The target is a Roadblock/LC7 domain-containing protein from Hymenobacter.

Target sequence: MSAATSQPEKVIQLIKAELPGLRVVAAIDVASGKCLASYCRPRAPAAEWVAEHHATTVRQQQLALQAWPGRPEQLTDMLIPMRRHLHLLRVARKGEWFVYLAVKADELSLALAREVLRMAMKRAGC

Starting minibinder sequence: DNEKFIVEWFNSLSKIQQALTLALYERVVKLLQEKERKYKLTEEQKEYVEDYIETYEILKEVVKEDS

This is the structural model for those sequences.
């Protein structure tokens, strides 16, 4: 048995267990874009290949929310729909890393995918 | 094909959110096209890039028709 499962690895294993249609899941450091942990199906792009532009997206959205007049808001999750896939991401509570996942648009309920992501991160303590 | 959902979702966003969203898609598309020019992409990577480009084109059409 593994003696040291990180929060990123724990989250990924919880999501894999609950979303059988999952194509890609990755935990990504916001500042560096480095992939902390990942899982990809054999015919999906490697998580490291996609990680940088997703980190850029998160950084840009965090900046936009911090610049918003009134009460500052923190980015929690973001939907990035595509013609053939749905991409979701959710930022850890301290804002330092996030989890990204992709599923085919016609295979999974958006509501289910969002809830699985939320609960996996909650159960992992992030 | 998820185009109807994309259009409905995008139209539900505020004008500011629409602008930020379009800018983010544009930035990612430009980055991915640069990678496509510099490297031989796998078929999976090409499909990923194509999905992004096609979605960005949908969003540009929505903005153009709304102006």

All structures and binding effects described here are computational predictions, which only experiments could confirm.

The first step pairs two binder substitutions, L32A in helix 2 and Q45E in helix 3, both at residues that lie against the target's W49. Predicted affinity falls sharply, and the starting design remains the current lead. A32 only grazes W49, while E45 rests on the target's P45 instead. Stripping cover from the large tryptophan ring is a plausible cause, though the two effects cannot be separated.

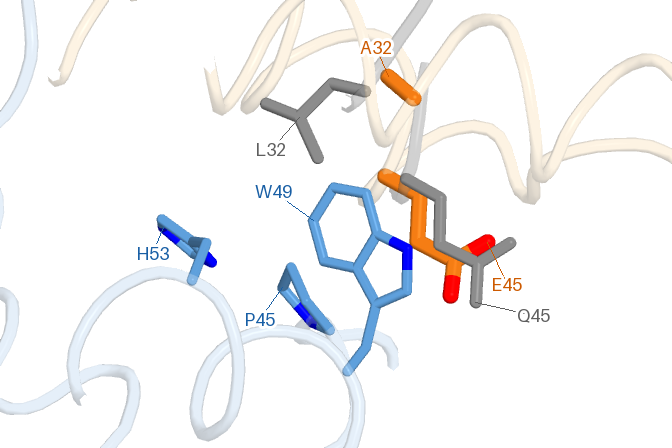
Q45E and L32A beside the target's P45, W49 and H53, with old side chains in gray, new ones in orange and target residues in blue. In every panel, a dashed line is a polar contact in that particular model; the description keeps to bonds found in a majority of the models.

The next substitution, E44P, lies near the start of binder helix 3, where the glutamate meets the target loop of R43, A44 and P45. Predicted affinity rises, and this variant becomes the current lead. Proline touches the same three residues, so new contacts do not explain the gain. Its ring restricts the backbone and is often well accommodated in a helix's first turn, which may steady this part of the binder.

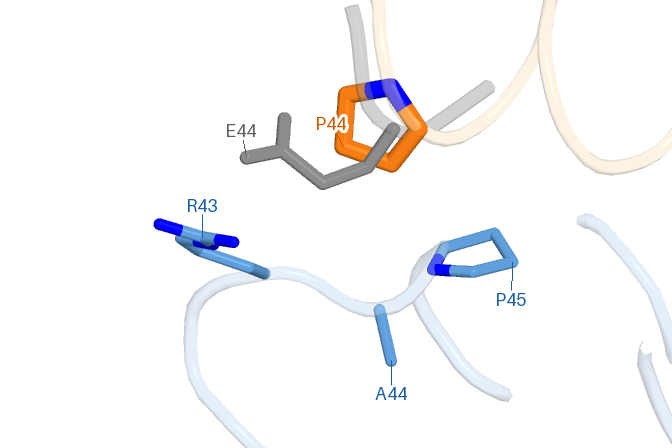
E44P with the target's R43, A44 and P45.

In binder helix 1, E3Q and F5M are tried together. E3 has no lasting contact with the target, whereas F5 sits on the target's strand residues L79 and P81. The variant is expected to be a weaker binder and is set aside. Q3 merely brushes the target's R83, and M5 leaves the strand for the target's L110. A flexible methionine probably covers this hydrophobic patch less well than a flat ring, although the lost charge at position 3 could also contribute.

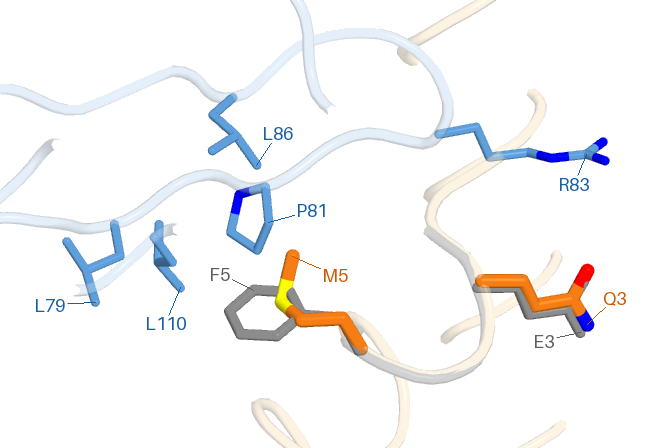
F5M and E3Q near the target's L79, P81, R83 and L110.

E54D shortens a glutamate in binder helix 3 that forms a salt bridge with the target's R84. Predicted affinity holds steady, and the current lead is retained. Aspartate makes the same bridge, suggesting that the long, flexible arginine can meet an acid of either length.

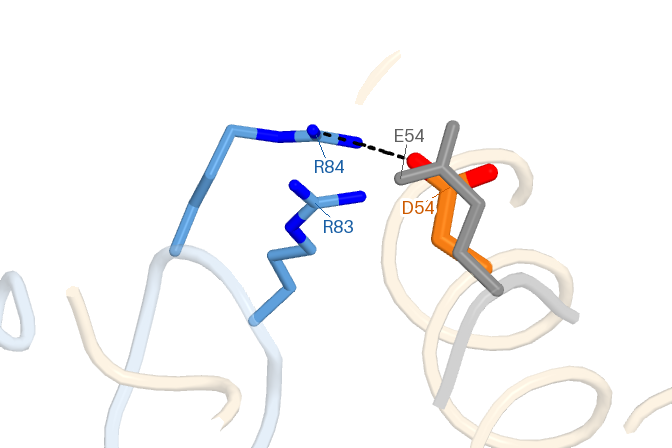
E54D with the target's R83 and R84.

L24S places a small polar residue in binder helix 2, where leucine contacts the target's T57, Q61 and M78. The variant is expected to bind about as well as the current lead, which stays in place. Serine keeps only a faint contact with T57, while the binder's R27 gains a hydrogen bond to that threonine. Either this bond compensates, or the leucine contributes less than its contacts suggest.

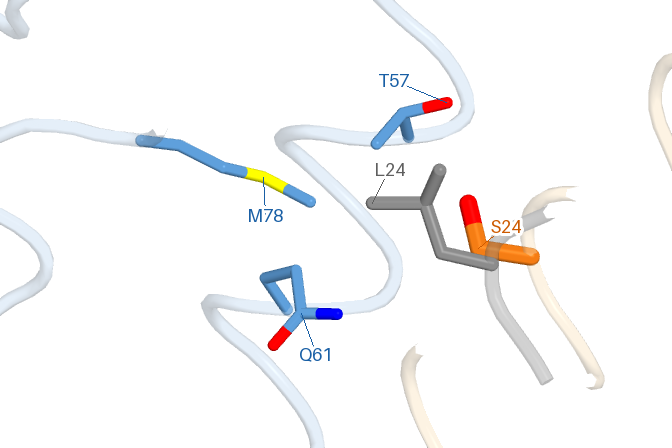
L24S with the target's T57, Q61 and M78.

Q45F and D51N both alter binder helix 3. Q45 lies on the target's W49. D51 nestles against the target's M82 and R84, hydrogen-bonds to the backbone of R83, R84 and H85, and also engages the side chains of R84, through a salt bridge, and H85. The result is a steep fall in predicted affinity, so neither substitution is kept. F45 still touches W49, but the binder's Y48 no longer does. N51 loses the salt bridge, the packing against R84 and the bond to the H85 backbone. A neutral amide probably suits this site less well than a carboxylate, though the bulky phenylalanine may share the responsibility.

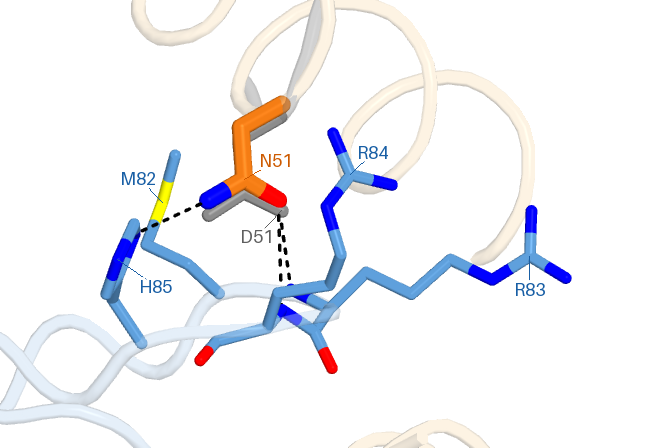
D51N with the target's M82, R83, R84 and H85.

The following step combines L41R, at a binder loop residue that just reaches the target's W49, with P44V, at the proline facing the target's R43, A44 and P45. This design is expected to be a much weaker binder and is dropped. Valine preserves the proline's contacts, R41 finds no stable partner, and the distant binder residue F5 slips off the target's L79. These changes do not clearly account for so large a loss. Giving up the proline's rigidity and a hydrophobic loop residue may disturb the way helix 3 is positioned.

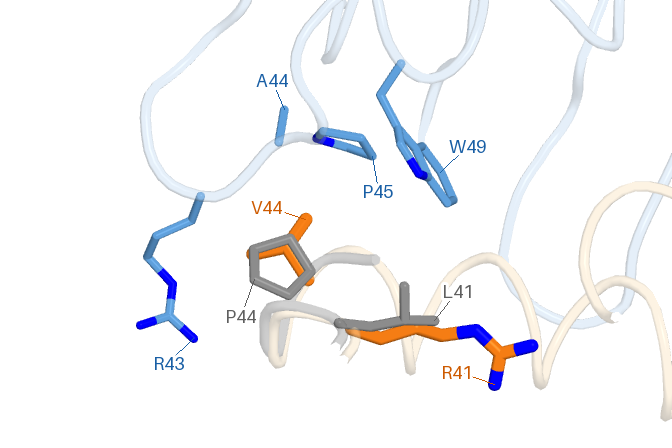
P44V and L41R near the target's R43, A44, P45 and W49.

D51S changes only the binder aspartate that bonds to the target's R83, R84 and H85. Predicted affinity falls heavily, leaving the current lead unchanged. Serine makes only glancing contact with the target's M82, R84 and H85, and all the position's hydrogen bonds vanish along with the salt bridge. This single substitution marks position 51 as an anchor, apparently one for which serine has neither the reach nor the charge.

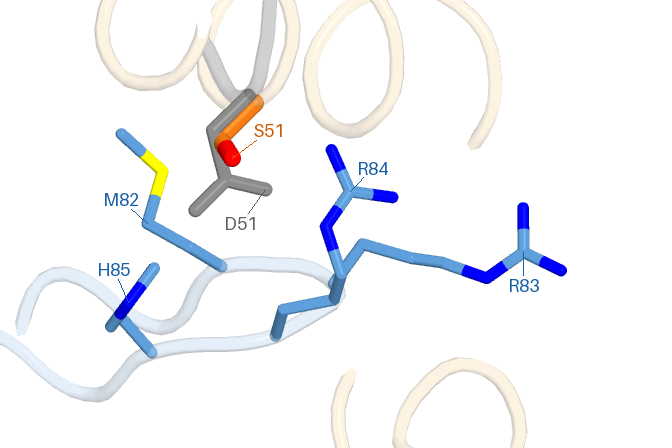
D51S with the target's M82, R83, R84 and H85.

Y48A removes an aromatic side chain from binder helix 3. The tyrosine fits among the target's P45, W49, V50, H53 and H87 and hydrogen-bonds to the target's H53 and H54. A weaker binder is expected, and the tyrosine stays. Alanine retains only the contact with W49. The site seems to reward both parts of tyrosine, a ring to fill the space and a hydroxyl to pair with histidine, although this step cannot say which matters more.

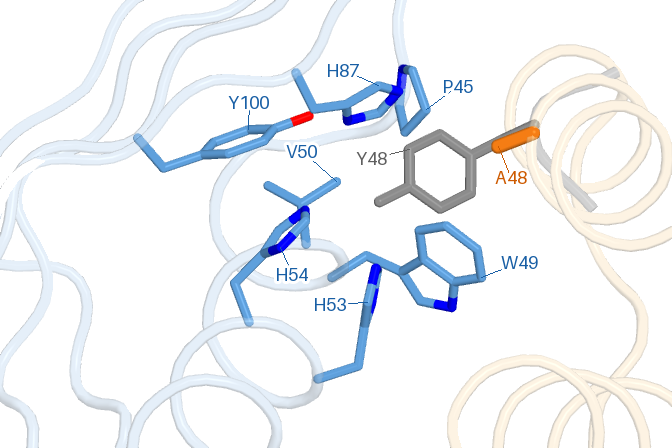
Y48A with the target's P45, W49, V50, H53, H54 and H87.

L24M and P44E then replace the binder leucine lying on the target's T57, Q61 and M78 and the binder proline beside the target's R43, A44 and P45. Predicted affinity is essentially unchanged, and the pair is not adopted. Methionine exchanges Q61 for the target's I80, while the restored glutamate keeps the loop contacts and adds a salt bridge to R43. Since proline was earlier favored over glutamate, the methionine or this bridge may be offsetting its removal.

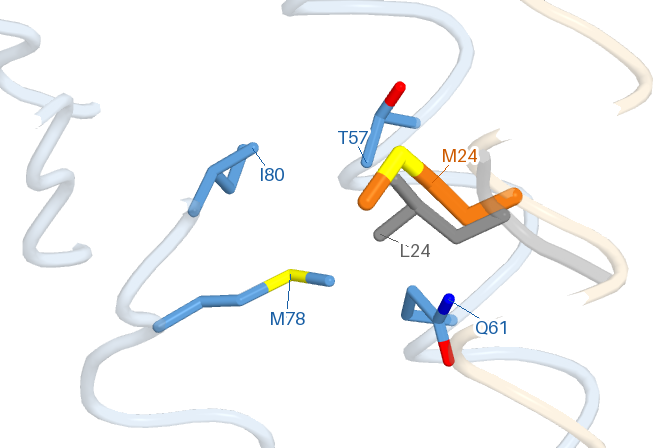
L24M with the target's T57, Q61, M78 and I80.

F5I tests a branched aliphatic residue in place of the binder ring that covers the target's L79 and P81. Predicted affinity falls, and phenylalanine is retained. Isoleucine loses both contacts and only skims the target's L110, and the binder's D1 also loses its salt bridge to the target's R83. As with methionine, hydrophobicity alone appears insufficient, perhaps because a broad aromatic face fits better against the proline ring.

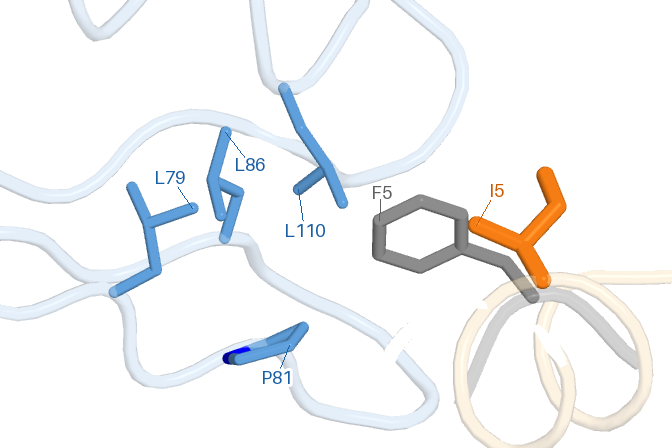
F5I near the target's L79, P81, L86 and L110.

D1P and V49F come next. The binder's N-terminal D1 forms a salt bridge with the target's R83, and the binder's V49, in helix 3, lightly touches the target's W49. The variant is expected to be a far weaker binder and is discarded. Proline cannot form the bridge and scarcely reaches R83, while F49 makes no consistent target contact. The lost charge pair may matter, and the larger ring may crowd the binder's own helices, but neither effect is isolated.

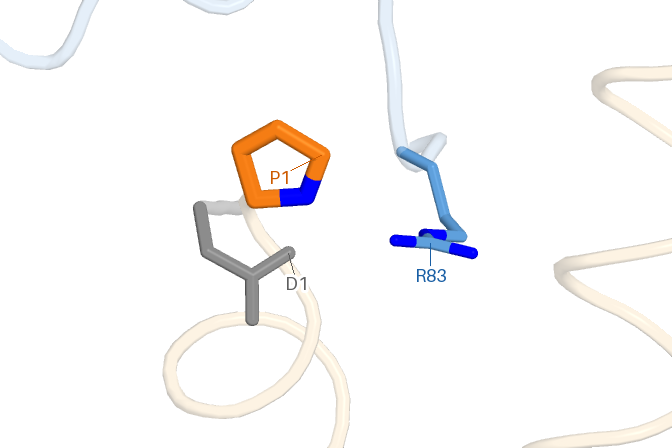
D1P with the target's R83.

L20M alters a residue of binder helix 2 that has only marginal contact with the target's Q61 and A64. There is no appreciable change in predicted affinity, so the current lead stands. Methionine sits just as loosely against the same pair, as might be expected at the edge of an interface.

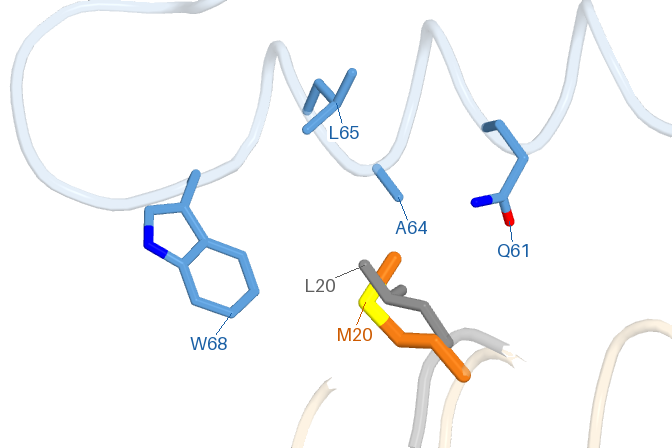
L20M near the target's Q61, A64, L65 and W68.

L20N puts a polar amide at the same binder position, in place of the leucine grazing the target's Q61 and A64. Predicted affinity again stays level, and leucine remains. Asparagine has no steady target contact. Nearby, the binder's L24 releases Q61 and its R27 gains a hydrogen bond to the target's Q60. With both a hydrophobic and a polar replacement tolerated, position 20 seems to contribute little.

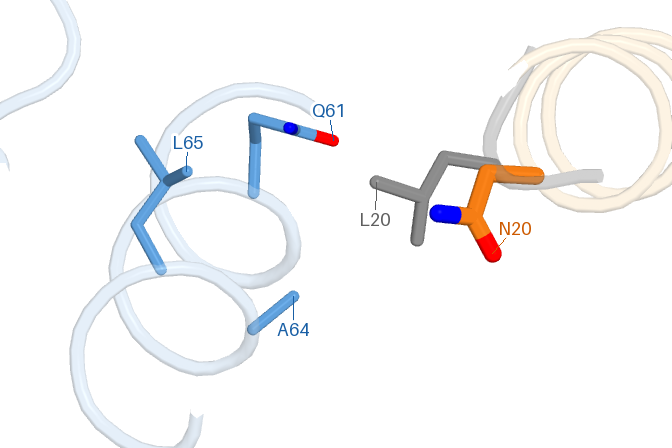
L20N near the target's Q61, A64 and L65.

L31E and D51E introduce two glutamates into the binder. L31, in helix 2, rests on the target's H53, and D51 holds the target segment from M82 to H85. The design is expected to be a stronger binder and takes over as the current lead, carrying both substitutions along with P44. E31 only brushes the target's H53 and T56. E51 keeps the hydrogen bonds to the backbone of R83, R84 and H85 and to the H85 side chain, and now also packs against H85, though the R84 salt bridge is absent. Elsewhere, the binder's R27 bonds to the target's T57 and Q60, and its L41 settles on the target's W49. The longer acid may fit the site more snugly, but the gain belongs to the pair of substitutions.

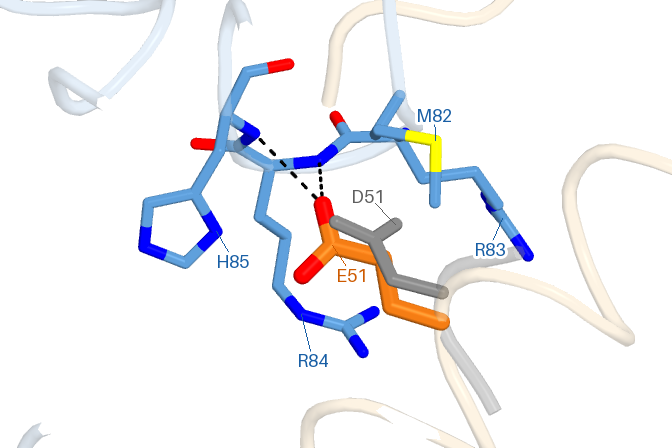
D51E with the target's M82, R83, R84 and H85.

E54D is revisited in this new background, where the binder's E54 forms salt bridges with both R83 and R84 of the target. Predicted affinity shows no real shift, and E54 is kept. This time aspartate makes neither bridge and simply leans on R83. These charge pairs therefore seem dispensable, possibly because they are exposed to water.

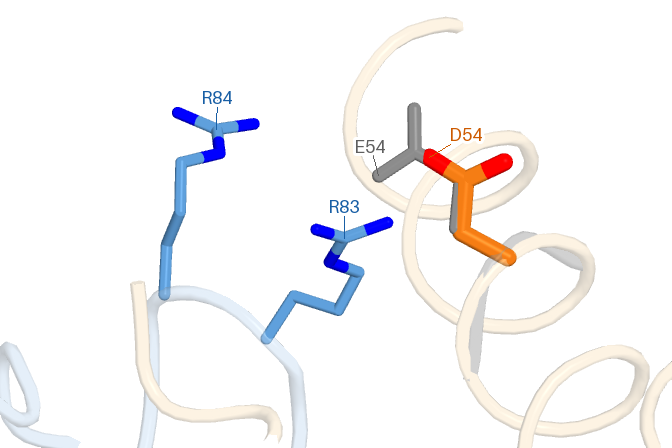
E54D with the target's R83 and R84.

F5L and E51R change two separate parts of the binder: the ring on the target's L79, P81 and L110, and the acid bonded to the target's R83, R84 and H85. Predicted affinity drops steeply, and the variant is rejected. No reliable binding arrangement emerges, so its contacts cannot be described. Arginine would bring positive charge and hydrogen-bond donors to a basic site that appears to need an acceptor, and the loss of the aromatic ring may compound the problem.

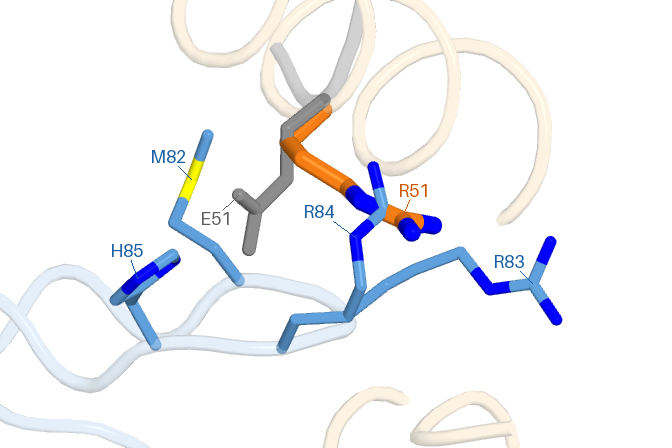
E51R with the target's M82, R83, R84 and H85, the variant being overlaid on the earlier design's pose.

Q45G and E51K replace the binder glutamine on the target's W49 and the binder glutamate held by the target's R83, R84 and H85. A much weaker binder is expected, and the current lead is unaffected. Glycine makes no lasting contact, and lysine only grazes the target's P81, M82 and R83. The binder shifts position: its S14, I16 and Q17 meet the target's E73, while its N2 loses a backbone hydrogen bond to R83 and its F5 leaves P81. Charge reversal probably releases the anchor, although glycine could also loosen helix 3.

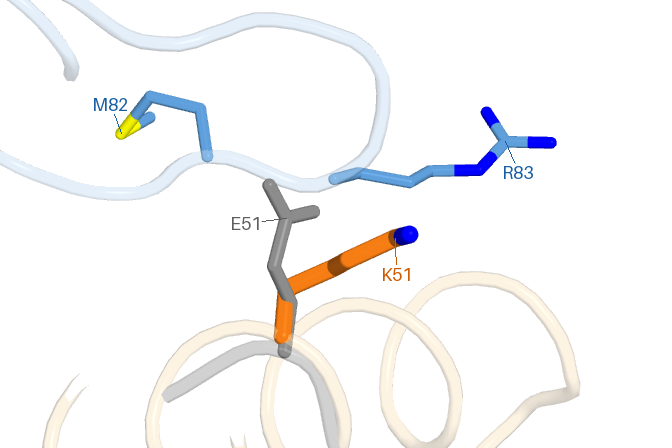
E51K with the target's M82 and R83, the previous binder being overlaid on the variant's pose.

I6V trims a residue of binder helix 1 that contacts the target's P81, M82 and R83. The variant is expected to bind much as the current lead does and is not carried forward. Valine gives up R83 but keeps P81 and M82, which suggests that those are the more useful contacts.

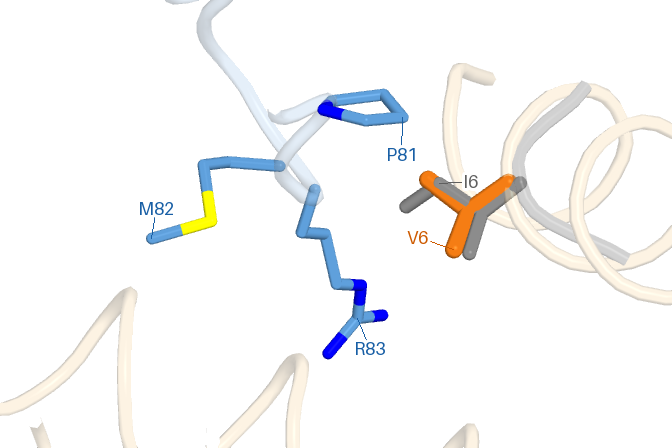
I6V with the target's P81, M82 and R83.

The best design overall carries L31E, E44P and D51E. It is expected to be a much stronger binder than the starting design, and its interface is predicted with confidence.

Final sequence: DNEKFIVEWFNSLSKIQQALTLALYERVVKELQEKERKYKLTEPQKEYVEEYIETYEILKEVVKEDS

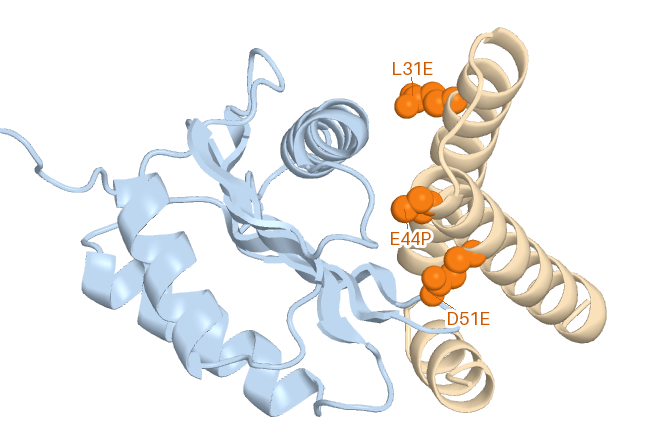
The whole final complex, with the target in pale blue, the binder in pale orange and the side chains that differ from the start as orange spheres.

Above all, the predictions favor an acid at binder position 51, able to accept hydrogen bonds from the target backbone at R83, R84 and H85. Aspartate serves, and glutamate appears in the best design together with E31. Every variant with a neutral or basic residue there has far lower predicted affinity, although only serine was tried alone. The predictions also favor phenylalanine at position 5, over the target's L79 and P81, and tyrosine at position 48, beside the target's H53 and H54. Proline is preferred at position 44, probably for its backbone shape.

Evidence from paired substitutions is less certain, but supports keeping the binder's L32, L41 and Q45 around the target's W49, an acid at position 1 near the target's R83, and a modest side chain at position 49. The binder's N2, W9, Y25 and T55 also line the target stretch from L79 to R83, but remain untested. Binder positions 6, 20, 24 and 54 tolerate the replacements tried and offer the most freedom. The changes to avoid, on these predictions, are removing either anchoring ring, uncovering the target's W49, and removing or reversing the negative charge at binder position 51.